# Editing an antibody Fv against an MTH1187 family thiamine-binding protein

The target, an MTH1187 family thiamine-binding protein from Eubacteriaceae bacterium: MALVDLTMVGRKKGGGTSVSESVAIIQKVIDDSGLKNTLYPMSTVVEGDVEEIFDLVNDMRKALIDKGYTRIETSIRIQEDN

The starting Fv, with heavy (H:) and light (L:) chains each numbered sequentially: VH: EVQLVESGGGLVQPGGSLRLSCAASGFSLSDYGIHWVRQAPGKGLEWVAYINIGSDSIYYADSVKGRFTISADTSKNTAYLQMNSLRAEDTAVYYCARELEVNGNRKGALAYWGQGTLVTVSS VL: DIQMTQSPSSLSASVGDRVTITCRASQSNPPRLAWYQQKPGKAPKLLIYSATTLQSGVPSRFSGSRSGTDFTLTISSLQPEDFATYYCQQSKYFRPLTFGQGTKVEIK

The predicted pose of the binder on its target:
Amino acid sequence: MALVDLTMVGRKKGGGTSVSESVAIIQKVIDDSGLKNTLYPMSTVVEGDVEEIFDLVNDMRKALIDKGYTRIETSIRIQEDN
Amino acid sequence: EVQLVESGGGLVQPGGSLRLSCAASGFSLSDYGIHWVRQAPGKGLEWVAYINIGSDSIYYADSVKGRFTISADTSKNTAYLQMNSLRAEDTAVYYCARELEVNGNRKGALAYWGQGTLVTVSS
Amino acid sequence: DIQMTQSPSSLSASVGDRVTITCRASQSNPPRLAWYQQKPGKAPKLLIYSATTLQSGVPSRFSGSRSGTDFTLTISSLQPEDFATYYCQQSKYFRPLTFGQGTKVEIK
Repeated sequence: MALVDLTMVGRKKGGGTSVSESVAIIQKVIDDSGLKNTLYPMSTVVEGDVEEIFDLVNDMRKALIDKGYTRIETSIRIQEDN
Repeated sequence: EVQLVESGGGLVQPGGSLRLSCAASGFSLSDYGIHWVRQAPGKGLEWVAYINIGSDSIYYADSVKGRFTISADTSKNTAYLQMNSLRAEDTAVYYCARELEVNGNRKGALAYWGQGTLVTVSS
Repeated sequence: DIQMTQSPSSLSASVGDRVTITCRASQSNPPRLAWYQQKPGKAPKLLIYSATTLQSGVPSRFSGSRSGTDFTLTISSLQPEDFATYYCQQSKYFRPLTFGQGTKVEIK
């Protein structure tokens, strides 16, 4: 079981400045994961098994890549109790 | 005790319509999503649809998209599956099921199932 | 969508046998995986969730394991009540759920 503090932001080449679009895509992926989560002003806190957390982060990344985001910035802090 | 009870199955002609009900007790539909899963006679399990009112999420299998509509009435704690333009291949036992949640985390598994209701689509 | 290839489609076994059933996912990013037991005329019963975690009230002779995209259900010593059909099911964000084709375990 782990507690995770994460952010992910995407930027598109040659175009828009829509950081809010990338955040909306990311939050939908987190919401749909079924993992317990809370959105804060600076990050999202997620609770789950470490393997589920990494799977979620990879799916968030893929969702942005599929929408044409060329730069993805991710920050993750994990507290894991075993 | 968590319970799910399906009703509304029956015999219907191709092109017809039926509405299935899934009455829930022991939990609130505002807190948990409901899946519909069907099983044709002698065949395997097939996922059909999902609703979660709390997250405003509705999803359908490609085989039923555009023909079936899932909904819920929280005041009656009941989910519904409106089935239109029914085909012979829609013949099945239809189950409703609730997702498993452990310590606030939904696990993508179906721990609670109803008894099923039979839908037969035949000329 | 992730496809699940379940094998074998059926098997014959005796009480006391070790039984192994396998599901393979079509993608390299393994999903959440559950195992179900179903007896004729009954709804499926959840055995295993998250690939390896035993559901409450399920006997310890049932276990799940994972290696990459291959998932295995093992019954260590088959009992008379274990003759049933077994399904794997994968989920990624509750949509779409995908079931394996099933494995019927029969008395030899």

Every structure and binding outcome here was computed, and none was measured.

## 1. H:R106G/L:F94Y

We began in CDR-H3 and CDR-L3. The starting design had no reliable placement on the target, so H:Arg106 and L:Phe94 had no known partners. The variant was predicted to bind more weakly. It could not be placed either, leaving no contacts to explain why.

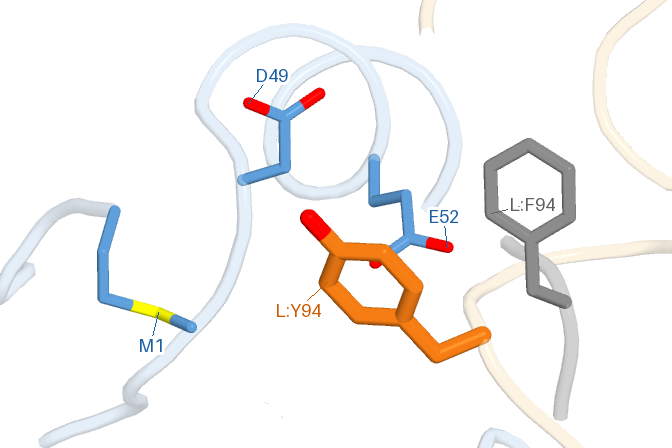
L:F94Y near target Met1, Asp49 and Glu52, with the old binder laid onto the new pose, the old side chain gray, the new orange and target residues blue. Here and below, any dashes link polar atoms that lie close in one sampled model; some don't hold up in repeat predictions, and the text doesn't count them.

## 2. L:Y93F/L:R95E

Next, CDR-L3 lost the hydroxyl of L:Tyr93 and had the charge of L:Arg95 reversed; neither residue had assignable contacts. These edits were predicted to be deleterious. The binding geometry remained uncertain, and we kept the starting design.

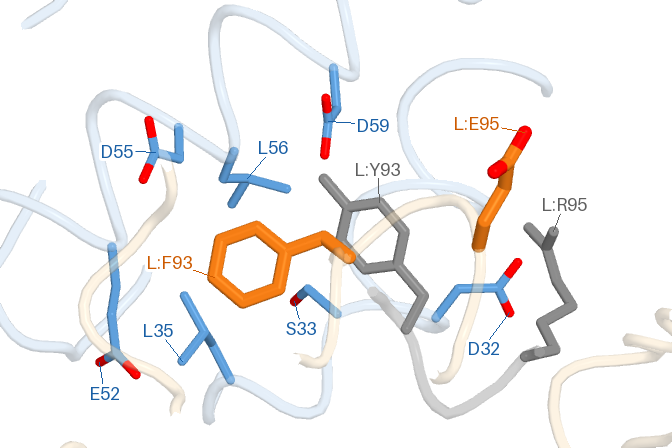
L:Y93F/L:R95E with target Asp32, Ser33, Asp55 and Asp59 among the residues shown.

## 3. H:K107Y/L:F94L

Still without contacts to go on, we saw H:Lys107 become aromatic and L:Phe94 aliphatic. This pair was predicted to strengthen binding and became the parent sequence, our best design so far.

A credible pose emerged, with L:Leu94 resting against target Gly34 and H:Tyr107 lacking a stable partner. Leucine may fit that loop backbone better than a ring, though either edit could have been responsible.

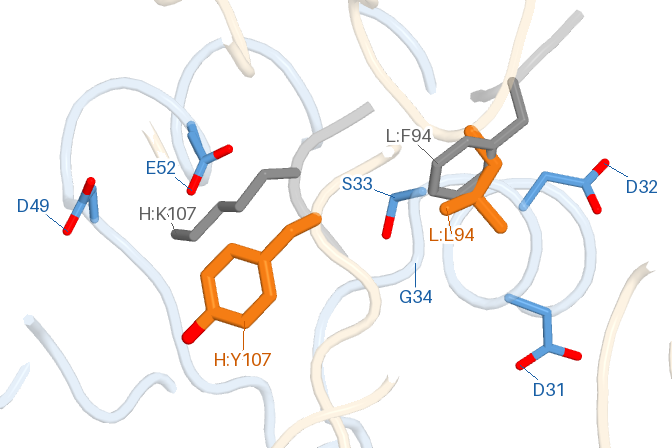
L:F94L/H:K107Y with target Asp31 through Gly34, Asp49 and Glu52.

## 4. L:K92N/L:Y93K

In CDR-L3, L:Lys92 formed a salt bridge with Asp59 on a target helix, while L:Tyr93 lay against Ser33 and Asp59 and hydrogen-bonded to the latter. Replacing both was predicted to weaken binding.

L:Asn92 disengaged, and L:Lys93 bridged to Asp55 and Asp59. At target Lys28, H:Tyr59 gained a hydrogen bond and H:Asp56 lost one. Moving the charge along apparently could not replace the lysine and ring together.

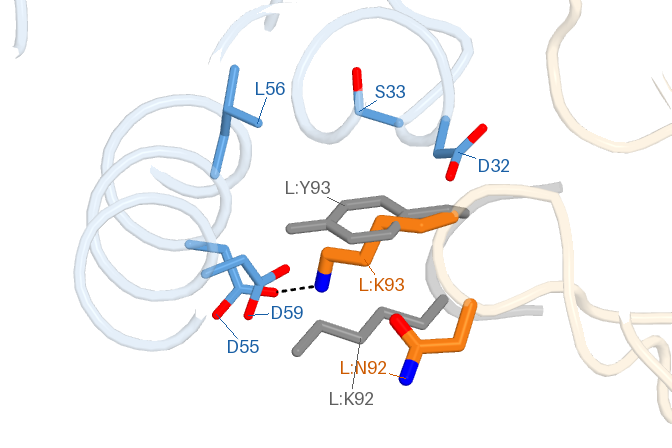
L:Y93K/L:K92N beside target Ser33, Asp55, Leu56 and Asp59.

## 5. H:D56Q/H:N103Q/L:R32Q/L:Y93R

Here H:Asp56 in CDR-H2 had a backbone hydrogen bond to Lys28, and H:Asn103 grazed Lys36. In CDR-L1, L:Arg32 bonded to the Ser33 backbone and paired with Glu52, while L:Tyr93 held Ser33 and Asp59. The variant was predicted to bind more weakly.

Both heavy-chain glutamines merely brushed the target, and L:Gln32 kept only a hydrogen bond to Glu52. L:Arg93 formed salt bridges with Asp55 and Asp59, but these seemingly did not offset the losses.

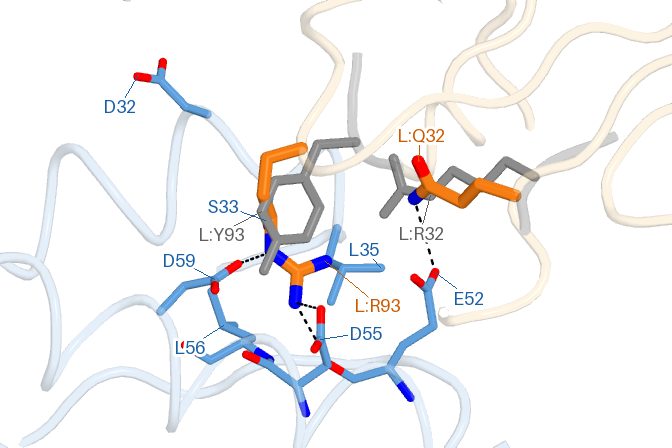
L:Y93R/L:R32Q with nearby target residues including Ser33, Glu52, Asp55 and Asp59.

## 6. H:G104N/L:K92I

H:Gly104 in CDR-H3 skimmed the target loop from Gly34 to Lys36, and L:Lys92 paired with Asp59. The prediction was for much weaker binding, with no dependable pose left. Isoleucine cannot form a salt bridge, and asparagine may have crowded or stiffened CDR-H3; we could not separate the effects.

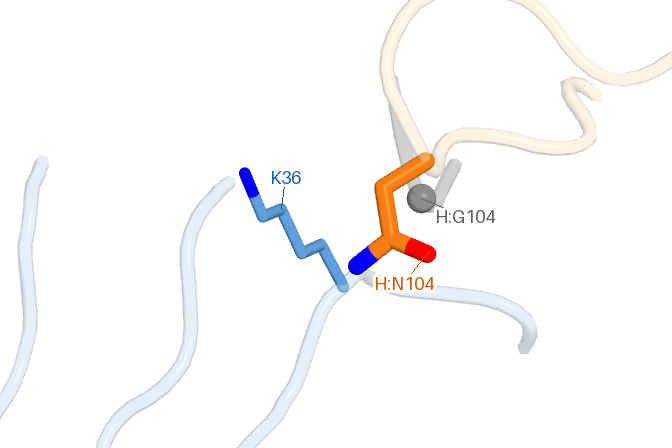
H:G104N near target Lys36, with the variant laid onto the earlier design's pose.

## 7. H:G54K/L:R95Y

H:Gly54 in CDR-H2 had no lasting target contact, whereas L:Arg95 formed a salt bridge with helical Asp32. These edits were predicted to be beneficial, and both entered the parent sequence.

L:Tyr95 leaned on Asp32 and hydrogen-bonded to it, L:Tyr93 joined it there, and L:Leu94 gained a backbone-to-backbone bond with the same residue. H:Lys54 stayed free. Enclosing this aspartate may have mattered more than matching its charge.

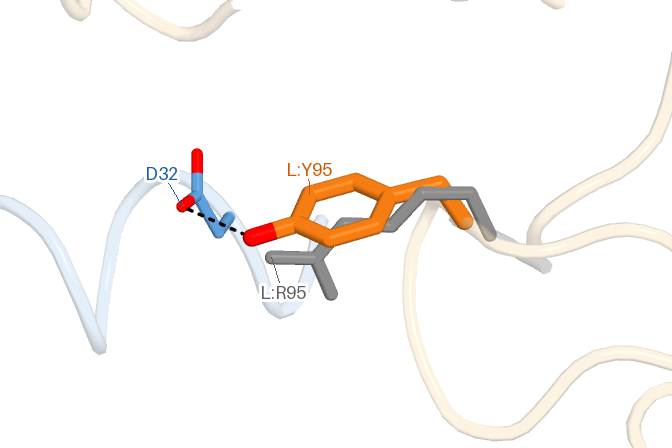
L:R95Y beside target Asp32.

## 8. H:Y107K/L:L94I

H:Tyr107, now grazing Gly34, reverted to lysine. Isoleucine replaced L:Leu94, which touched Asp32 and Gly34 and held the backbone bond to Asp32. The pair was predicted to weaken binding.

H:Lys107 disengaged, and L:Ile94 retained only contact with Asp32. Branching nearer the backbone may have altered the fit, although the reversion could also have contributed.

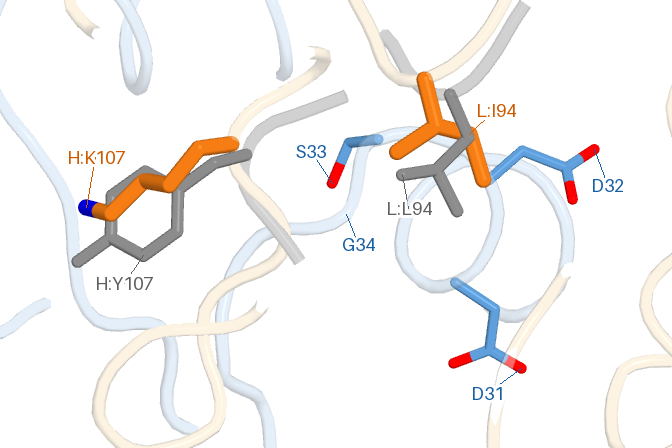
L:L94I/H:Y107K with target Asp31, Asp32, Ser33 and Gly34.

## 9. L:L94Y/L:Y95T

Both L:Leu94 and L:Tyr95 touched and hydrogen-bonded to Asp32, and the leucine also met Gly34. Changing them together was predicted to be strongly deleterious.

L:Tyr94 kept the packing but lost the backbone bond, and L:Thr95 made no stable contact. L:Tyr93 left Asp32 and bonded to the Leu56 backbone. The likely cost was a looser grip around Asp32.

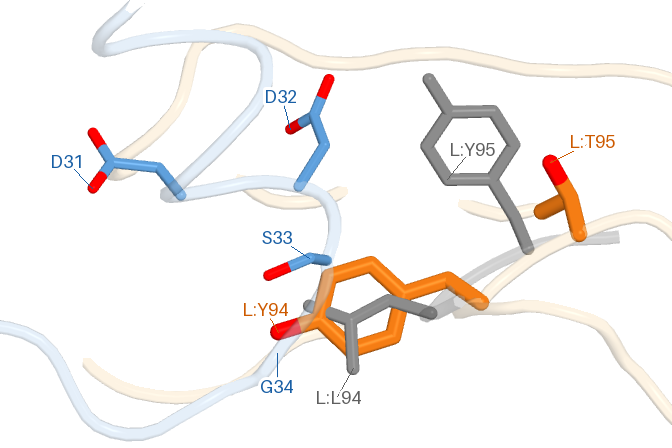
L:L94Y/L:Y95T with target Asp31 through Gly34.

## 10. H:E99V/L:P96N

Neither H:Glu99 in CDR-H3 nor L:Pro96 in CDR-L3 consistently touched the target. The variant was predicted to bind more tightly and became the parent sequence.

The new residues stayed out of contact too, while H:Ser55 gained a hydrogen bond to Asp32 and L:Tyr95 lost its own. That exchange did not explain the gain; the loops may have been reshaped indirectly.

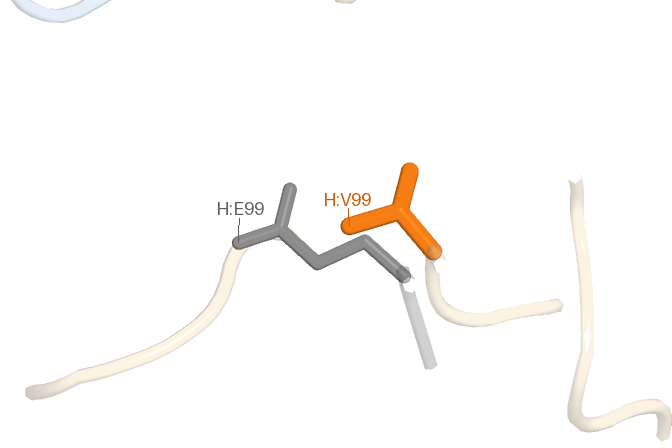
H:E99V, with no target residue close enough to be drawn.

## 11. H:S57R/L:P31Y

H:Ser57 in CDR-H2 hydrogen-bonded to Asp32, and L:Pro31 in CDR-L1 had no regular partner. Enlarging both was predicted to weaken binding.

H:Arg57 lay against Asp32 in a salt bridge, while L:Tyr31 only brushed Asp49, Glu51 and Glu52. A compact hydroxyl may suit the crowded surroundings of Asp32 better, though the tyrosine's share was unresolved.

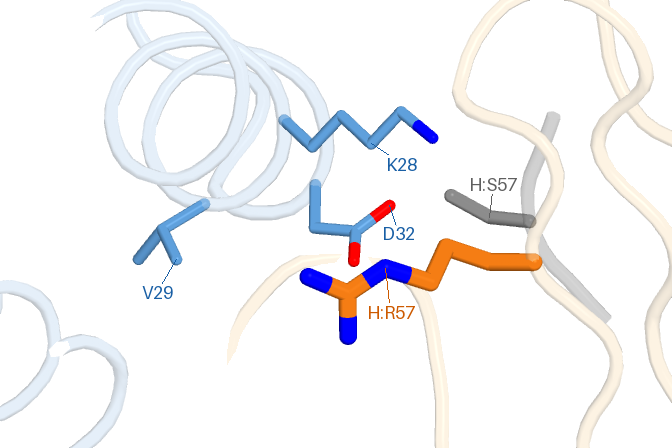
H:S57R with target Lys28, Val29 and Asp32.

## 12. H:N105D/L:L94I

H:Asn105 in CDR-H3 hydrogen-bonded to the Lys36 backbone, and L:Leu94 still held Asp32 and Gly34. This variant was predicted to bind more weakly.

Both replacements preserved those contacts, including the backbone bond at L:94, but L:Arg32 lost its bond to Ser33. Extra negative charge near an acidic surface, or a subtle shift in CDR-L3, might have been the cause.

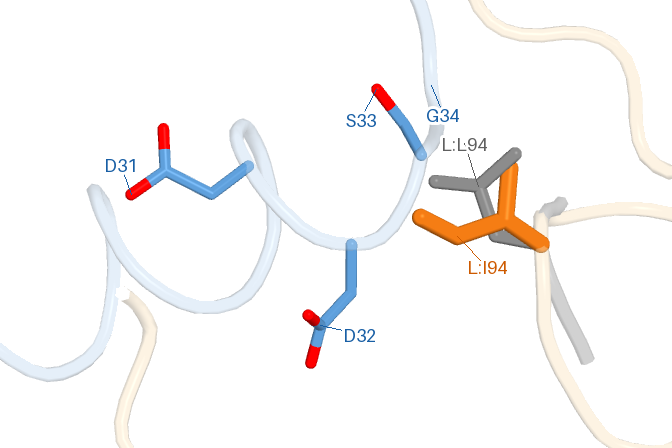
L:L94I with target Asp31, Asp32, Ser33 and Gly34.

## 13. H:N105D/L:R32T

H:Asn105, bonded to the Lys36 backbone, again became aspartate, now alongside an edit to L:Arg32, which linked Ser33 and Glu52. Binding was predicted to weaken sharply.

Neither new residue held the target, and H:Arg106 lost its backbone bond to Gly34. New bonds from H:Asn103 to Asn37 and H:Tyr107 to Glu52 did not compensate. Since H:N105D had accompanied a smaller decline before, losing the arginine's reach and charge was probably costly.

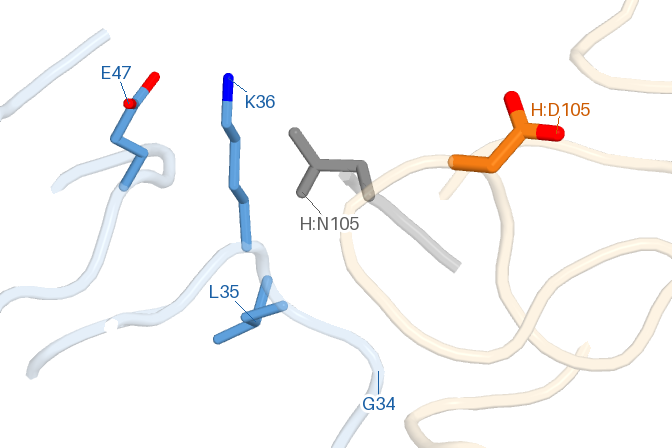
H:N105D with target Gly34, Leu35, Lys36 and Glu47.

## 14. H:G104I/H:N105Q

H:Gly104 lightly touched Gly34 and Lys36, next to H:Asn105 and its bond to the Lys36 backbone. The larger side chains were predicted to be severely deleterious, and the Fv could no longer be placed reliably. Both variants that replaced this glycine lost the pose, suggesting a need for its small size or flexibility, although each carried another edit.

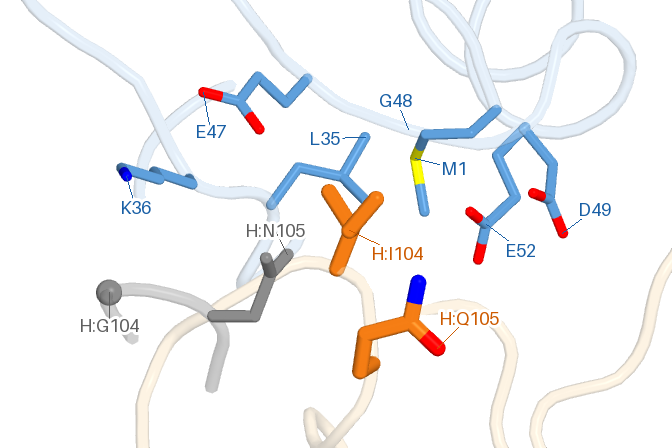
H:N105Q/H:G104I near target Leu35, Lys36 and Glu47, with the variant laid onto the earlier design's pose.

## 15. H:I53T/H:V99E/L:L94A/L:Y95R

H:Ile53 in CDR-H2 and H:Val99 had no stable target partners. L:Leu94 held Asp32 and Gly34, and L:Tyr95 rested on Asp32. The variant was predicted to bind far more weakly.

L:Ala94 only grazed Asp32 and Ser33, L:Arg95 bonded to the Asp32 backbone, and the heavy-chain replacements stayed free. Other heavy-chain residues gained contacts with Lys28, Leu35 and Lys36. Lost CDR-L3 packing plausibly outweighed these, though restoring H:Glu99 may also have hurt.

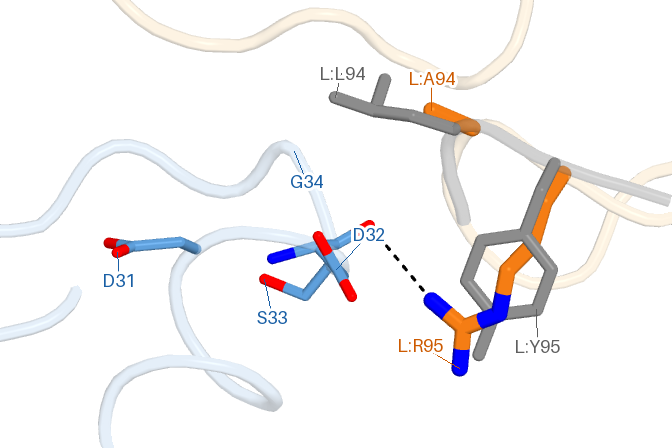
L:L94A/L:Y95R with target Asp31 through Gly34.

## 16. H:Y50L/H:L100I/L:P31F/L:T53S

These edits fell in CDR-H2, CDR-H3, CDR-L1 and CDR-L2, at residues without persistent target contacts. Together they were predicted to strengthen binding, giving a new parent sequence.

Of the new residues, only L:Phe31 reached the target, settling against Asp49 in a loop. H:Asn52 gained a hydrogen bond to Asp32, H:Ser55 met Lys28 and L:Leu94 met Ser33, while L:Tyr93 left Asp32. The ring may have extended the interface, but L:Tyr31 had not prevailed earlier, and the accompanying edits could have improved the seating.

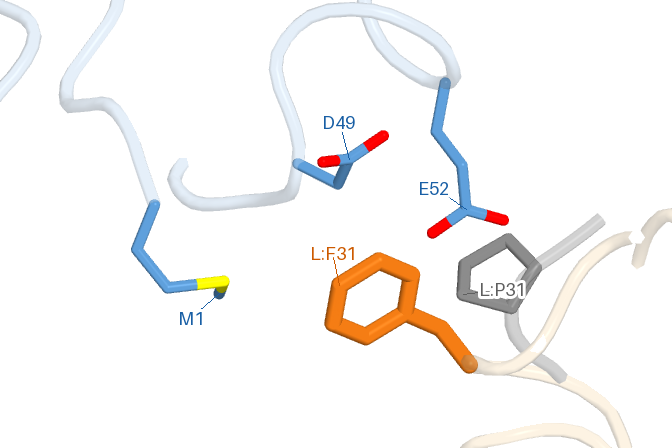
L:P31F with target Met1, Asp49 and Glu52.

## 17. H:Y59R/L:F31D

H:Tyr59 in CDR-H2 covered Asp32 and hydrogen-bonded to it, while L:Phe31 lay against Asp49. Exchanging these rings for charges was predicted to weaken binding greatly.

H:Arg59 bridged to Asp32 but approached the like-charged Lys28, and L:Asp31 disengaged, perhaps repelled by Asp49. The recently gained contacts of H:Asn52, H:Ser55 and L:Leu94 disappeared. Repulsion and lost packing probably both contributed.

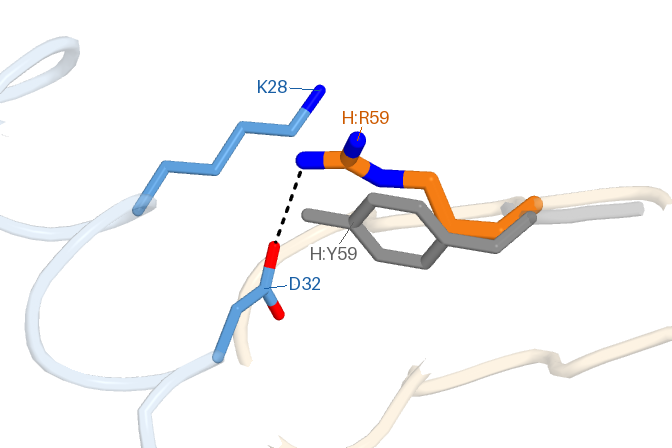
H:Y59R with target Lys28 and Asp32.

## What the target wanted

The best design was variant 16, which included the edits from variants 3, 7 and 10. It had a confidently modelled interface and was predicted to bind far more tightly than the start.

Its sequence: VH: EVQLVESGGGLVQPGGSLRLSCAASGFSLSDYGIHWVRQAPGKGLEWVALINIKSDSIYYADSVKGRFTISADTSKNTAYLQMNSLRAEDTAVYYCARVIEVNGNRYGALAYWGQGTLVTVSS VL: DIQMTQSPSSLSASVGDRVTITCRASQSNPFRLAWYQQKPGKAPKLLIYSATSLQSGVPSRFSGSRSGTDFTLTISSLQPEDFATYYCQQSKYLYNLTFGQGTKVEIK

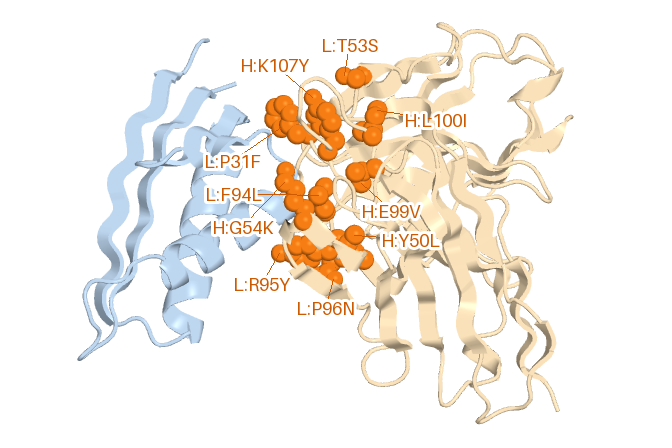
The final complex, with the target pale blue, the binder pale orange and side chains that differ from the start as orange spheres.

The predictions favored surrounding target Asp32 with neutral residues: hydrogen bonds from H:Asn52, H:Ser55, H:Ser57 and H:Tyr59, packing from H:Tyr59 and L:Tyr95, and L:Leu94 supplying a backbone bond while covering Asp32 through Gly34.

Positive charge was favored at L:Arg32, facing Glu52 alongside the polar L:Asn29, and at L:Lys92, facing Asp59. Aromatic rings suited L:93, against Ser33, Leu56 and Asp59, and L:31, against Asp49. H:Ser55 and the H:Asp56 backbone held Lys28. At the target loop, the favored arrangement kept H:Gly104 small, H:Asn105 neutral beside Leu35 and the H:Arg106 backbone bonded to Gly34.

The predictions disfavored variants with arginine beside Asp32, a positive charge replacing L:Tyr93, aspartate at L:31 or H:105, or a substitute for L:Leu94 or H:Gly104. Because edits always came in groups, these preferences remained inferences, but a new salt bridge alone was a poor guide to tighter predicted binding.